# Side-chain replacements in a nanobody against a BMERB domain-containing protein

Target, the BMERB domain-containing protein of Ancylostoma ceylanicum: MYYFLVMRPADPGSPNMSNNEQVRSNLLERVGIFRDLEEQYNEEIEAQREELARELVGATVDSPPEILDGLRVRLRLIRVLKRIRRLIMFSRFLAQALADNIDP

Starting nanobody (VHH), numbered sequentially along the chain: QVQLQESGGGLVQAGGSLRLSCATSTHRSRRYNIAWFRQAPGKEREFVAVLRWTGGITDYANSVKNRFTISRDNAKNTVYLQMNSLKPEDTAVYYCAATRRLFGLDRPEAYKNWGQGTQVTVSS

The predicted pose of the binder on its target:
């Protein structure tokens, strides 16, 4: 997320690189960063799901409100993480599509 | 899976300095949050510092803030812990650890990949 929100310009290309090559290289670097962020969110979502599964073992509709509210908060966190991952995925797809349409 | 190897530990007098190194086995180590923990005899592992891979954001335990600095050399795939103004209380085995988790980075449970540790001994 940080790289998506606070992206720096790519480093200047080598003296032998065209402007189009520099732009395409920058876009492909962003694709790599987005892919790594997506993987990071996958790992966090799975960790949260594992904790949710453990919490559900002893929970019923009659559990204390504190327990049920904790479950609701975790479910909301999982939904938010999934939404952010989807946005990262769309950003990666867009960057790739733009890179693919750059003429030499 | 990233492999981690600490080095740079040793014996130093109080007020001295040491730099610990955490070498990583893969170029992808740049995409991991890297932390240092320490463990004194009879105590649990204690958070020291973390470097987030995104933006180079750092955080420190209060006990080491302003004395220790965590940094990275991407060309060498190595994370450093510069330890200044060392105190006898800093004596411990120092471990580096890696995670992709987003939260709880000051907790050992967030980390799946650990080095073997390097001993730091600060004499008075």
């Amino acid at each position: 997320m940080y790289y998506f929100l606070v992206m720096r310009p790519a480093d200047p290309g080598s003296p032998n690189m065209s402007n189009n090559e520099q732009v395409r290289s920058n876009l492909l670097e962003r694709v790599g960063i987005f892919r790594d962020l997506e993987e990071q969110y996958n790992e966090e979502i799975e960790a949260q799901r594992e904790e949710l599964a453990r919490e559900l073992v002893g929970a019923t509709v009659d559990s204390p409100p504190e327990i049920l509210d904790g479950l609701r908060v975790r479910l909301r966190l999982i939904r938010v993480l999934k939404r952010i991952r989807r946005l990262i995925m769309f950003s990666r797809f867009l960057a790739q599509a733009l890179a693919d349409n750059i003429d030499p | 899976q990233v492999q981690l190897q600490e080095s740079g530990g040793g014996l130093v007098q109080a007020g001295g300095s040491l730099r610990l190194s955490c070498a990583t086995s893969t170029h992808r180590s740049r995409r991991y949050n890297i932390a240092w923990f320490r463990q004194a005899p009879g105590k649990e592992r204690e958070f020291v510092a973390v470097l987030r891979w995104t933006g180079g954001i750092t955080d420190y335990a209060n006990s080491v803030k302003n004395r220790f600095t965590i940094s990275r050399d991407n060309a060498k795939n190595t994370v450093y812990l510069q330890m200044n103004s060392l105190k006898p209380e800093d004596t411990a085995v120092y471990y580096c650890a890696a995670t992709r988790r987003l939260f709880g980075l000051d907790r050992p449970e967030a980390y799946k990949n650990w080095g073997q540790g390097t001993q730091v001994t600060v004499s008075s």

Every structure and effect reported here comes from computational prediction, and none is measured.

1. I34T+T54F is predicted to improve binding. In the nanobody's CDR2, Thr54 only grazes target Leu37, whereas Phe54 packs against both Ile33 and Leu37, a hydrophobic patch well suited to an aromatic ring. Position 34 in CDR1 has no lasting target contact with either side chain. The ring is the likelier source of the gain, though the two replacements are not tested apart. Both are kept in what becomes the current lead.

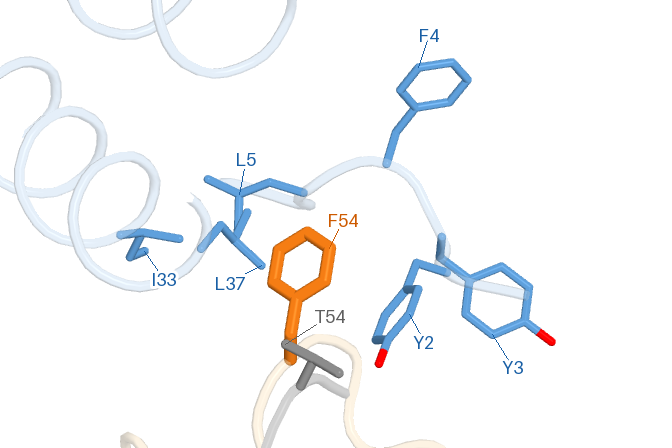
T54F near target Ile33 and Leu37, with the old side chain in gray, the new one in orange and target residues in blue. Here and below, any dashes link polar atoms that lie close in one sampled model; a bond that most other predictions lack is treated as absent in the text.

2. All told, the R100G variant is predicted to bind the target more strongly. Arg100 in CDR3 forms salt bridges with target Glu39 and Glu43 and a backbone hydrogen bond to Gln40. Glycine gives up the salt bridges but hydrogen-bonds through its backbone to both Gln40 and Glu43. Its flexibility may let the loop settle closer to the helix. This design is now the current lead.

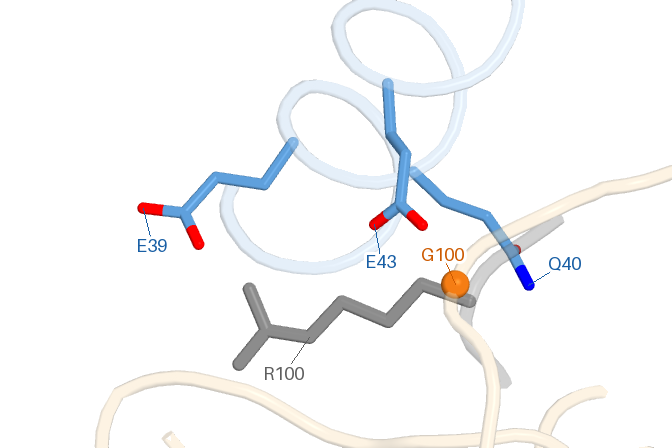
R100G with target Glu39, Gln40 and Glu43.

3. With G100R+L102Y, interaction with the target is expected to be strongly disfavoured. In the current lead, CDR3 Leu102 packs against target Gln40, Tyr41 and Glu44, and its backbone hydrogen-bonds to Glu44. The variant cannot be placed reliably on the target. Since earlier designs accommodate Arg100, suspicion falls on the larger, more polar tyrosine. Neither replacement is kept.

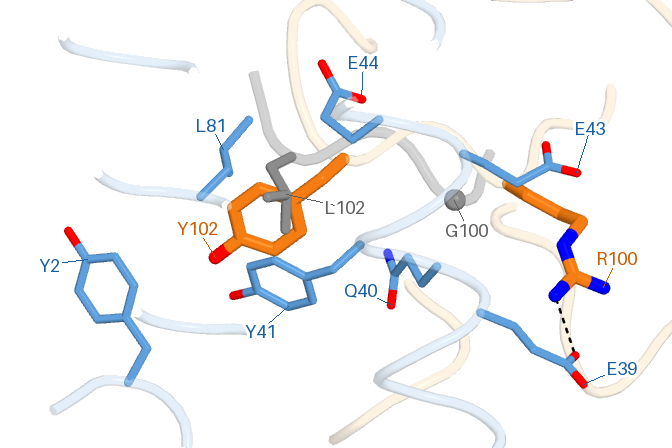
L102Y and G100R with target residues including Gln40, Tyr41, Glu43 and Glu44.

4. For G100R+F103L, predicted binding is about unchanged from the current lead. Arg100 makes salt bridges with target Asp36 and Glu43 and a hydrogen bond to the Asp36 backbone. In CDR3, Leu103 retains the packing of Phe103 on target Glu44 and Leu77 but misses Leu81. The nanobody's Arg31 and Trp53 also stop packing on Asp36. Gains and losses may cancel, and the lead stands.

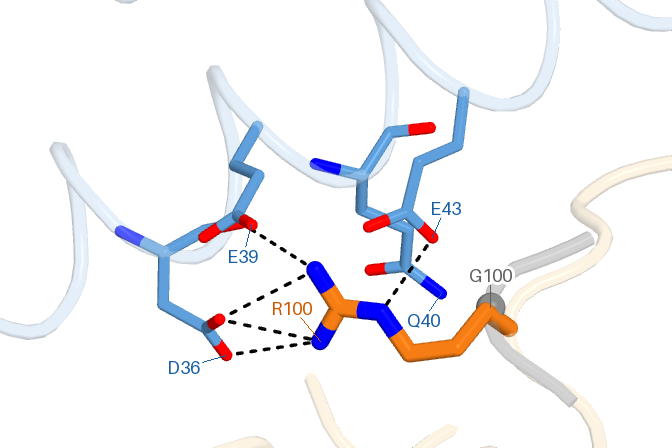
G100R with target Asp36, Glu39, Gln40 and Glu43.

5. Modelling places K112E roughly level with the current lead. Lys112 in CDR3 pairs with target Glu43 in the starting design but has no stable contact in the lead. Glu112 brings a like charge close to Glu43, and Gly100 loses its hydrogen bond to Gln40. New packing by the nanobody's Arg30 on target Asp36 and Glu39 may compensate. The lead retains lysine.

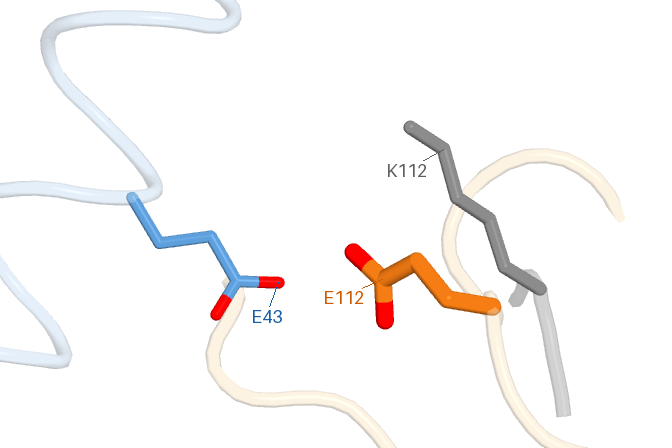
K112E with target Glu43.

6. The L102T variant, set against the current lead, is predicted to be a far weaker binder. No dependable bound arrangement emerges, and here a single replacement is responsible. Threonine is shorter, polar and branched close to the backbone, so it probably cannot fill the space that leucine occupies among target Gln40, Tyr41 and Glu44. Leu102 stays.

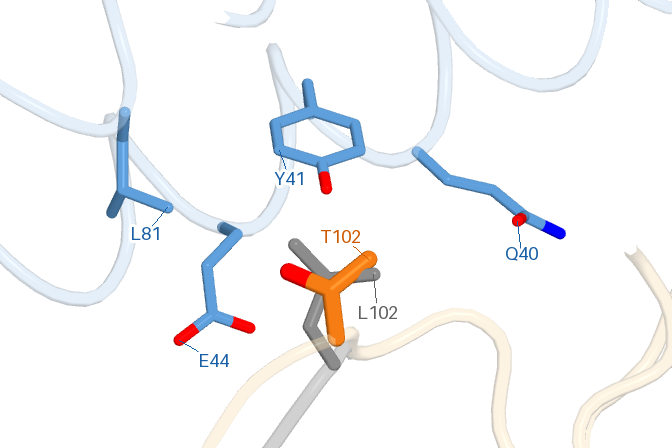
L102T with target Gln40, Tyr41, Glu44 and Leu81.

7. G100P+R101K is predicted to impair binding severely. Proline, which has no backbone NH, packs on target Gln40 but loses glycine's hydrogen bonds to Gln40 and Glu43. In CDR3, Arg101 makes a salt bridge with target Glu44 and packs on Glu44 and Ala47, while Lys101 holds no steady contact. The nanobody shifts, and Leu102 loses its hydrogen bond to Glu44. Either replacement could be at fault, and both are dropped.

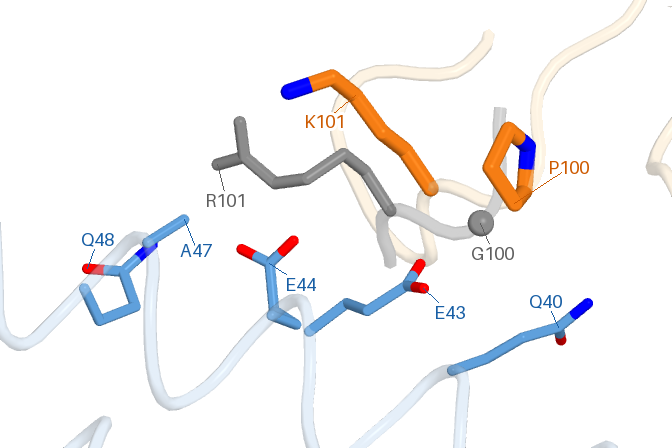
R101K and G100P with target Gln40, Glu43, Glu44, Ala47 and Gln48.

8. Overall, the R30F+F103L variant is expected to bind much as the current lead does. Phe30 in CDR1 gives up the salt bridges from Arg30 to target Glu39 and Glu43 and makes nothing in their place. Leu103 again misses target Leu81, but adds a backbone hydrogen bond to Glu44. The Arg30 salt bridges thus seem dispensable, at least in this pairing. The lead is unchanged.

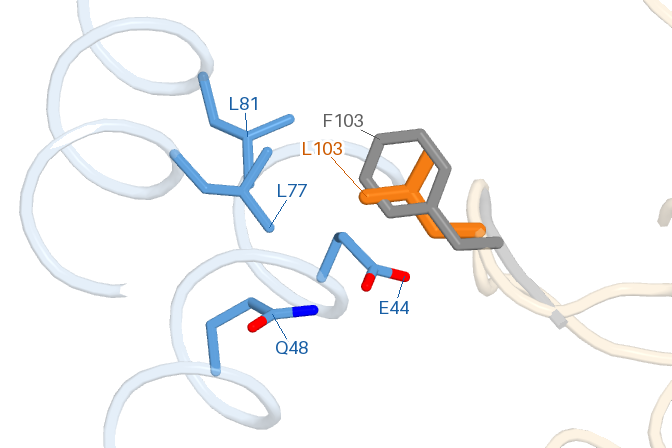
F103L with target Glu44, Gln48, Leu77 and Leu81.

9. Under N33P+G100A, the modelled interaction is heavily disfavoured. The nanobody's Asn33 in CDR1 only brushes target Gln40, and proline has no persistent contact. Ala100 packs on Gln40 and Glu43 instead of hydrogen-bonding to them. Gln40 also loses its hydrogen bond with Trp53 and its packing with Leu102. Disruption around this target residue plausibly explains the drop, though neither replacement is isolated. The design is discarded.

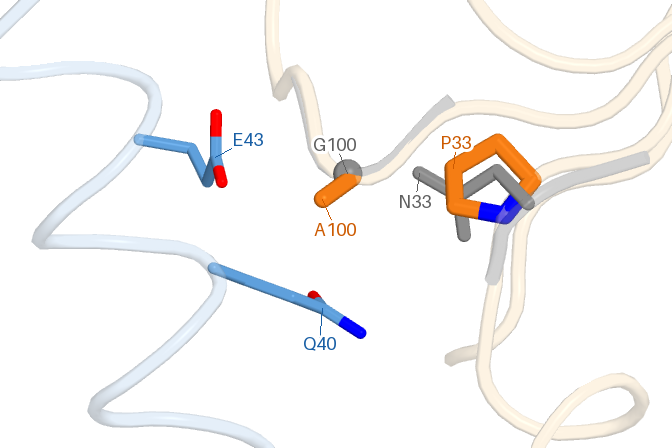
G100A and N33P with target Gln40 and Glu43.

10. The prediction for R101Q is binding essentially unchanged from the current lead. Glutamine still packs on target Ala47 but loses both the salt bridge and the packing with Glu44, which gains a backbone hydrogen bond from Phe103. A positive charge at position 101 therefore appears not to be essential. The lead keeps arginine.

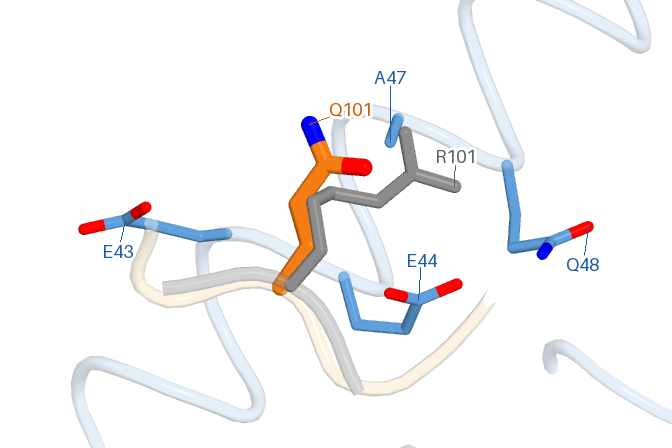
R101Q with target Glu43, Glu44, Ala47 and Gln48.

11. F54T+I57F falls below the current lead in predicted binding. Returning to Thr54 trades packing on target Ile33 and Leu37 for a glancing touch on Leu37. Position 57 in CDR2 makes no regular contact as either isoleucine or phenylalanine. The result mirrors design 1 and supports a role for the Phe54 ring, although I57F could contribute. Neither is carried forward.

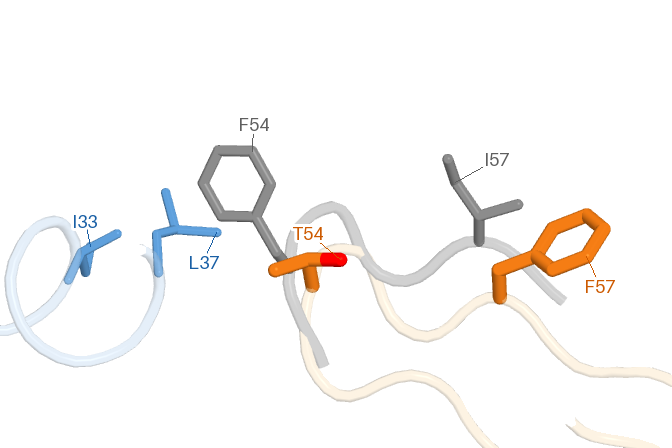
F54T and I57F with target Ile33 and Leu37.

12. Compared with the current lead, R101M+L102E is expected to be a much weaker binder, and its position on the target is uncertain. Methionine cannot form the salt bridge with target Glu44, but design 10 tolerates that loss. Glutamate at 102 would put a negative charge where leucine packs against Glu44, making it the more plausible culprit. The pair is set aside.

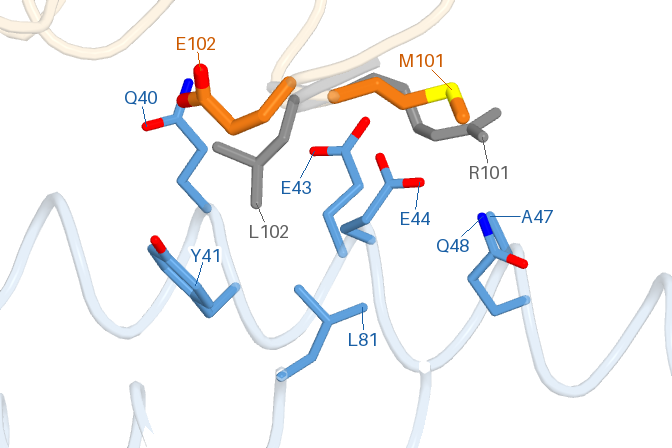
L102E and R101M, laid onto the earlier design's pose, with target residues including Gln40, Tyr41, Glu44 and Ala47.

13. L102T+F103P is expected to impair binding greatly. No convincing complex is found, as with L102T alone, so the cost of proline cannot be read separately. It would remove the ring that packs on target Glu44, Leu77 and Leu81 and constrain the loop, and it evidently does not rescue Thr102. The lead stands.

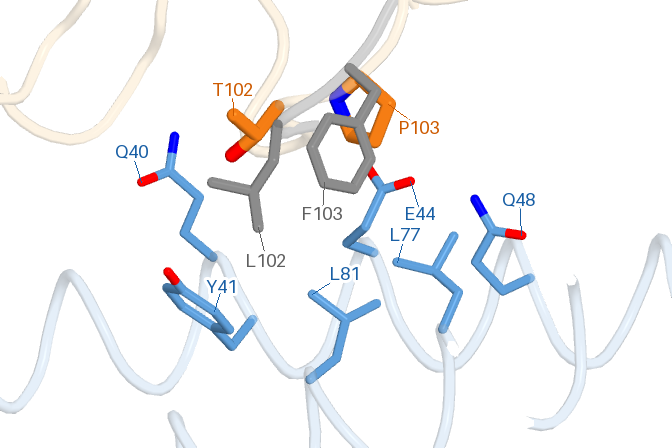
F103P and L102T, laid onto the earlier design's pose, with target residues including Tyr41, Glu44, Leu77 and Leu81.

14. All told, the R31A+R101G variant is predicted to bind far more weakly, with no trustworthy placement on the target. Arg31 in CDR1 packs on and forms a salt bridge with target Asp36, while Arg101 does the same with Glu44. Removing both side chains may release the helix at two points at once, but their separate shares are unknown. Both arginines stay.

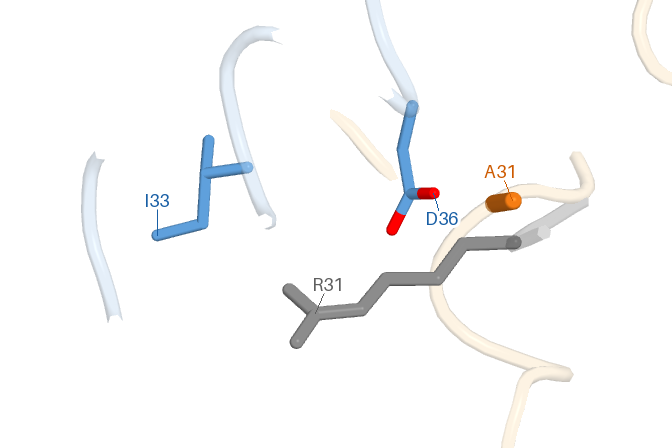
R31A, laid onto the earlier design's pose, with target Ile33 and Asp36.

15. With W53D, the predicted interaction is largely unaffected. Trp53 in CDR2 packs on target Ile33, Asp36 and Leu37 and hydrogen-bonds to Gln40, and aspartate keeps none of this. Gln40 gains a backbone hydrogen bond with Arg31 but loses one with Gly100. The contacts do not explain why so large a loss is tolerated. Trp53 remains in the lead.

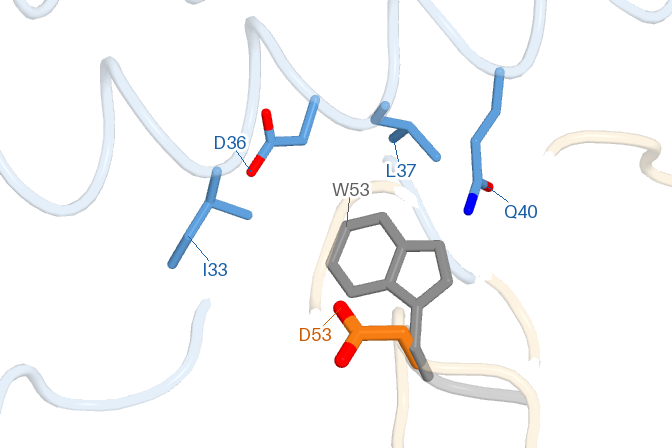
W53D with target Ile33, Asp36, Leu37 and Gln40.

16. For R30I+L102R, computed binding is greatly weakened relative to the current lead, and no reliable complex forms. Isoleucine cannot make the Arg30 salt bridges to target Glu39 and Glu43, but design 8 does without them. That points to Arg102: even beside acidic Glu44, a long, charged side chain seems a poor substitute for compact leucine. The design is dropped.

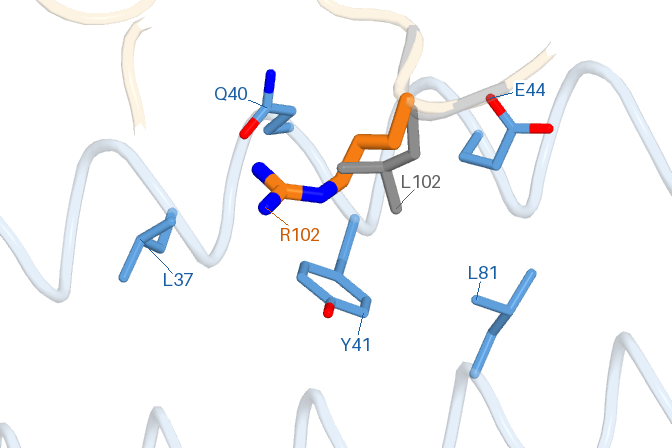
L102R, laid onto the earlier design's pose, with target Leu37, Gln40, Tyr41, Glu44 and Leu81.

17. Modelling puts F54L+F103W below the current lead. Leu54 packs on target Leu37 but no longer reaches Ile33. Trp103 touches the same target residues as phenylalanine, namely Glu44, Leu77 and Leu81. The lost Ile33 contact fits the pattern of design 11, though the bulk of tryptophan may also carry a cost. Both phenylalanines are retained.

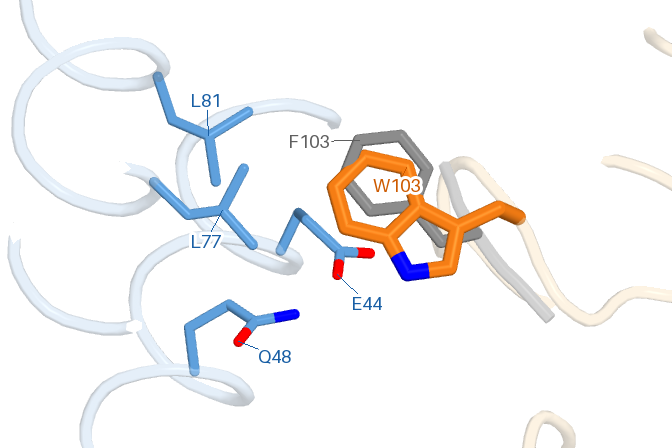
F103W with target Glu44, Gln48, Leu77 and Leu81.

18. Set against the current lead, the R101K variant is predicted to be a far weaker binder, without a credible bound arrangement. Lysine keeps the charge with which arginine engages target Glu44, yet fares much worse than neutral glutamine. Arginine and glutamine both end in flat hydrogen-bonding groups, which may matter, but the contacts do not settle it. This replacement alone could account for design 7, and it is not kept.

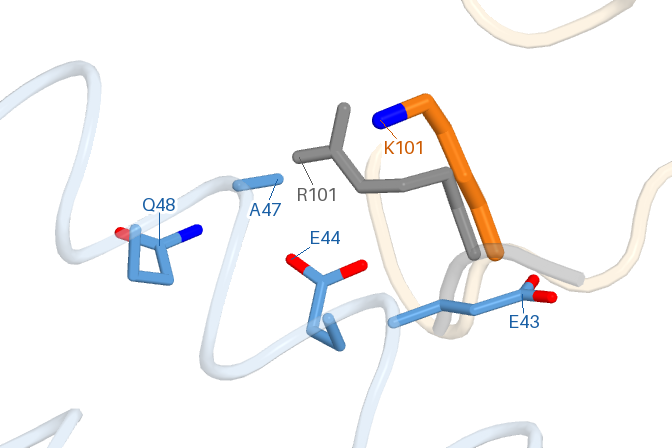
R101K with target Glu43, Glu44, Ala47 and Gln48.

19. G100R+K112E is predicted to improve binding. In place of glycine's backbone-only contacts, Arg100 forms salt bridges with target Asp36 and Glu43, hydrogen-bonds to the Asp36 backbone and packs on Gln40, while keeping the backbone hydrogen bond to Gln40. Position 112 has no steady target contact before or after. K112E alone has little computed effect, and with Lys112 present glycine outperforms arginine in design 2, so the gain appears to need both replacements. Removing a positive charge from the loop may help Arg100 settle, although Arg100 makes similar contacts in design 4. This design becomes the current lead.

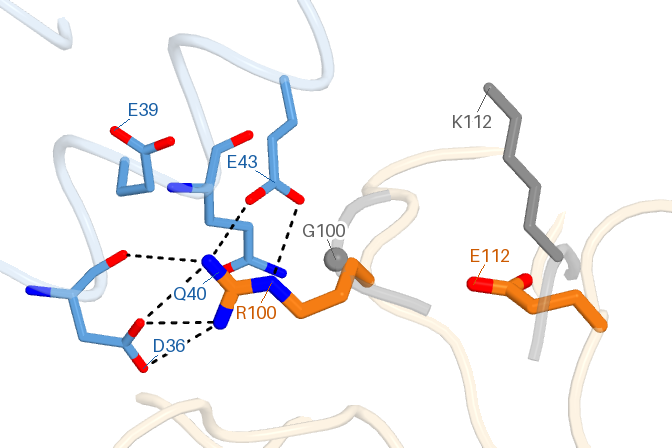
G100R and K112E with target Asp36, Glu39, Gln40 and Glu43.

Design 19 is the best overall. It differs from the start by I34T+T54F+K112E, has a confidently modelled interface and is predicted to bind far better than the starting nanobody.

Final sequence: QVQLQESGGGLVQAGGSLRLSCATSTHRSRRYNTAWFRQAPGKEREFVAVLRWFGGITDYANSVKNRFTISRDNAKNTVYLQMNSLKPEDTAVYYCAATRRLFGLDRPEAYENWGQGTQVTVSS

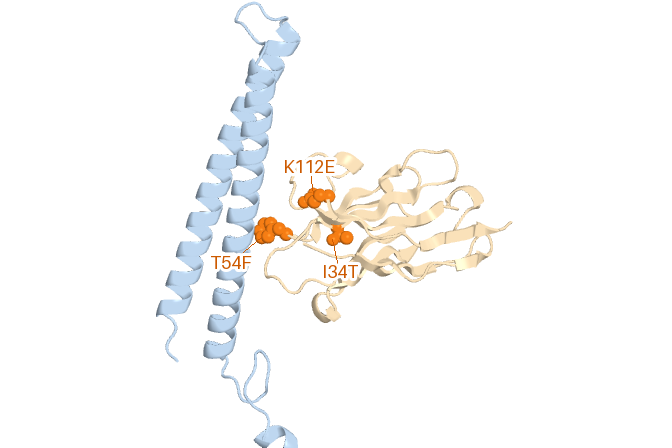
The final complex, with the target in pale blue, the nanobody in pale orange and side chains that differ from the start as orange spheres.

On this target, the predictions favour a binder that covers the hydrophobic patches flanking an acidic helical face and hydrogen-bonds to Gln40 and Glu44 through its CDR3 backbone. The clearest requirement is leucine at nanobody position 102, against target Gln40, Tyr41 and Glu44. Phenylalanine is preferred at 54, where it spans target Ile33 and Leu37. Position 103 suits a hydrophobic side chain facing target Leu77 and Leu81, with phenylalanine retained and leucine apparently tolerated.

Charge depends on context. Position 100 does best as arginine reaching target Asp36 and Glu43 when Glu112 accompanies it, and as glycine alongside Lys112. Position 101 accepts arginine or glutamine near target Glu44 and Ala47. Arg31 is worth keeping beside target Asp36, though it is never tested alone, while Arg30 and Trp53 seem to matter less than their contacts suggest.

The predictions argue against threonine at 102 and lysine at 101, each damaging by itself. On the less direct evidence of paired replacements, they also discourage charged or aromatic residues at 102, smaller side chains at 54, proline or alanine at 100, and removing the side chains of Arg31 and Arg101 together.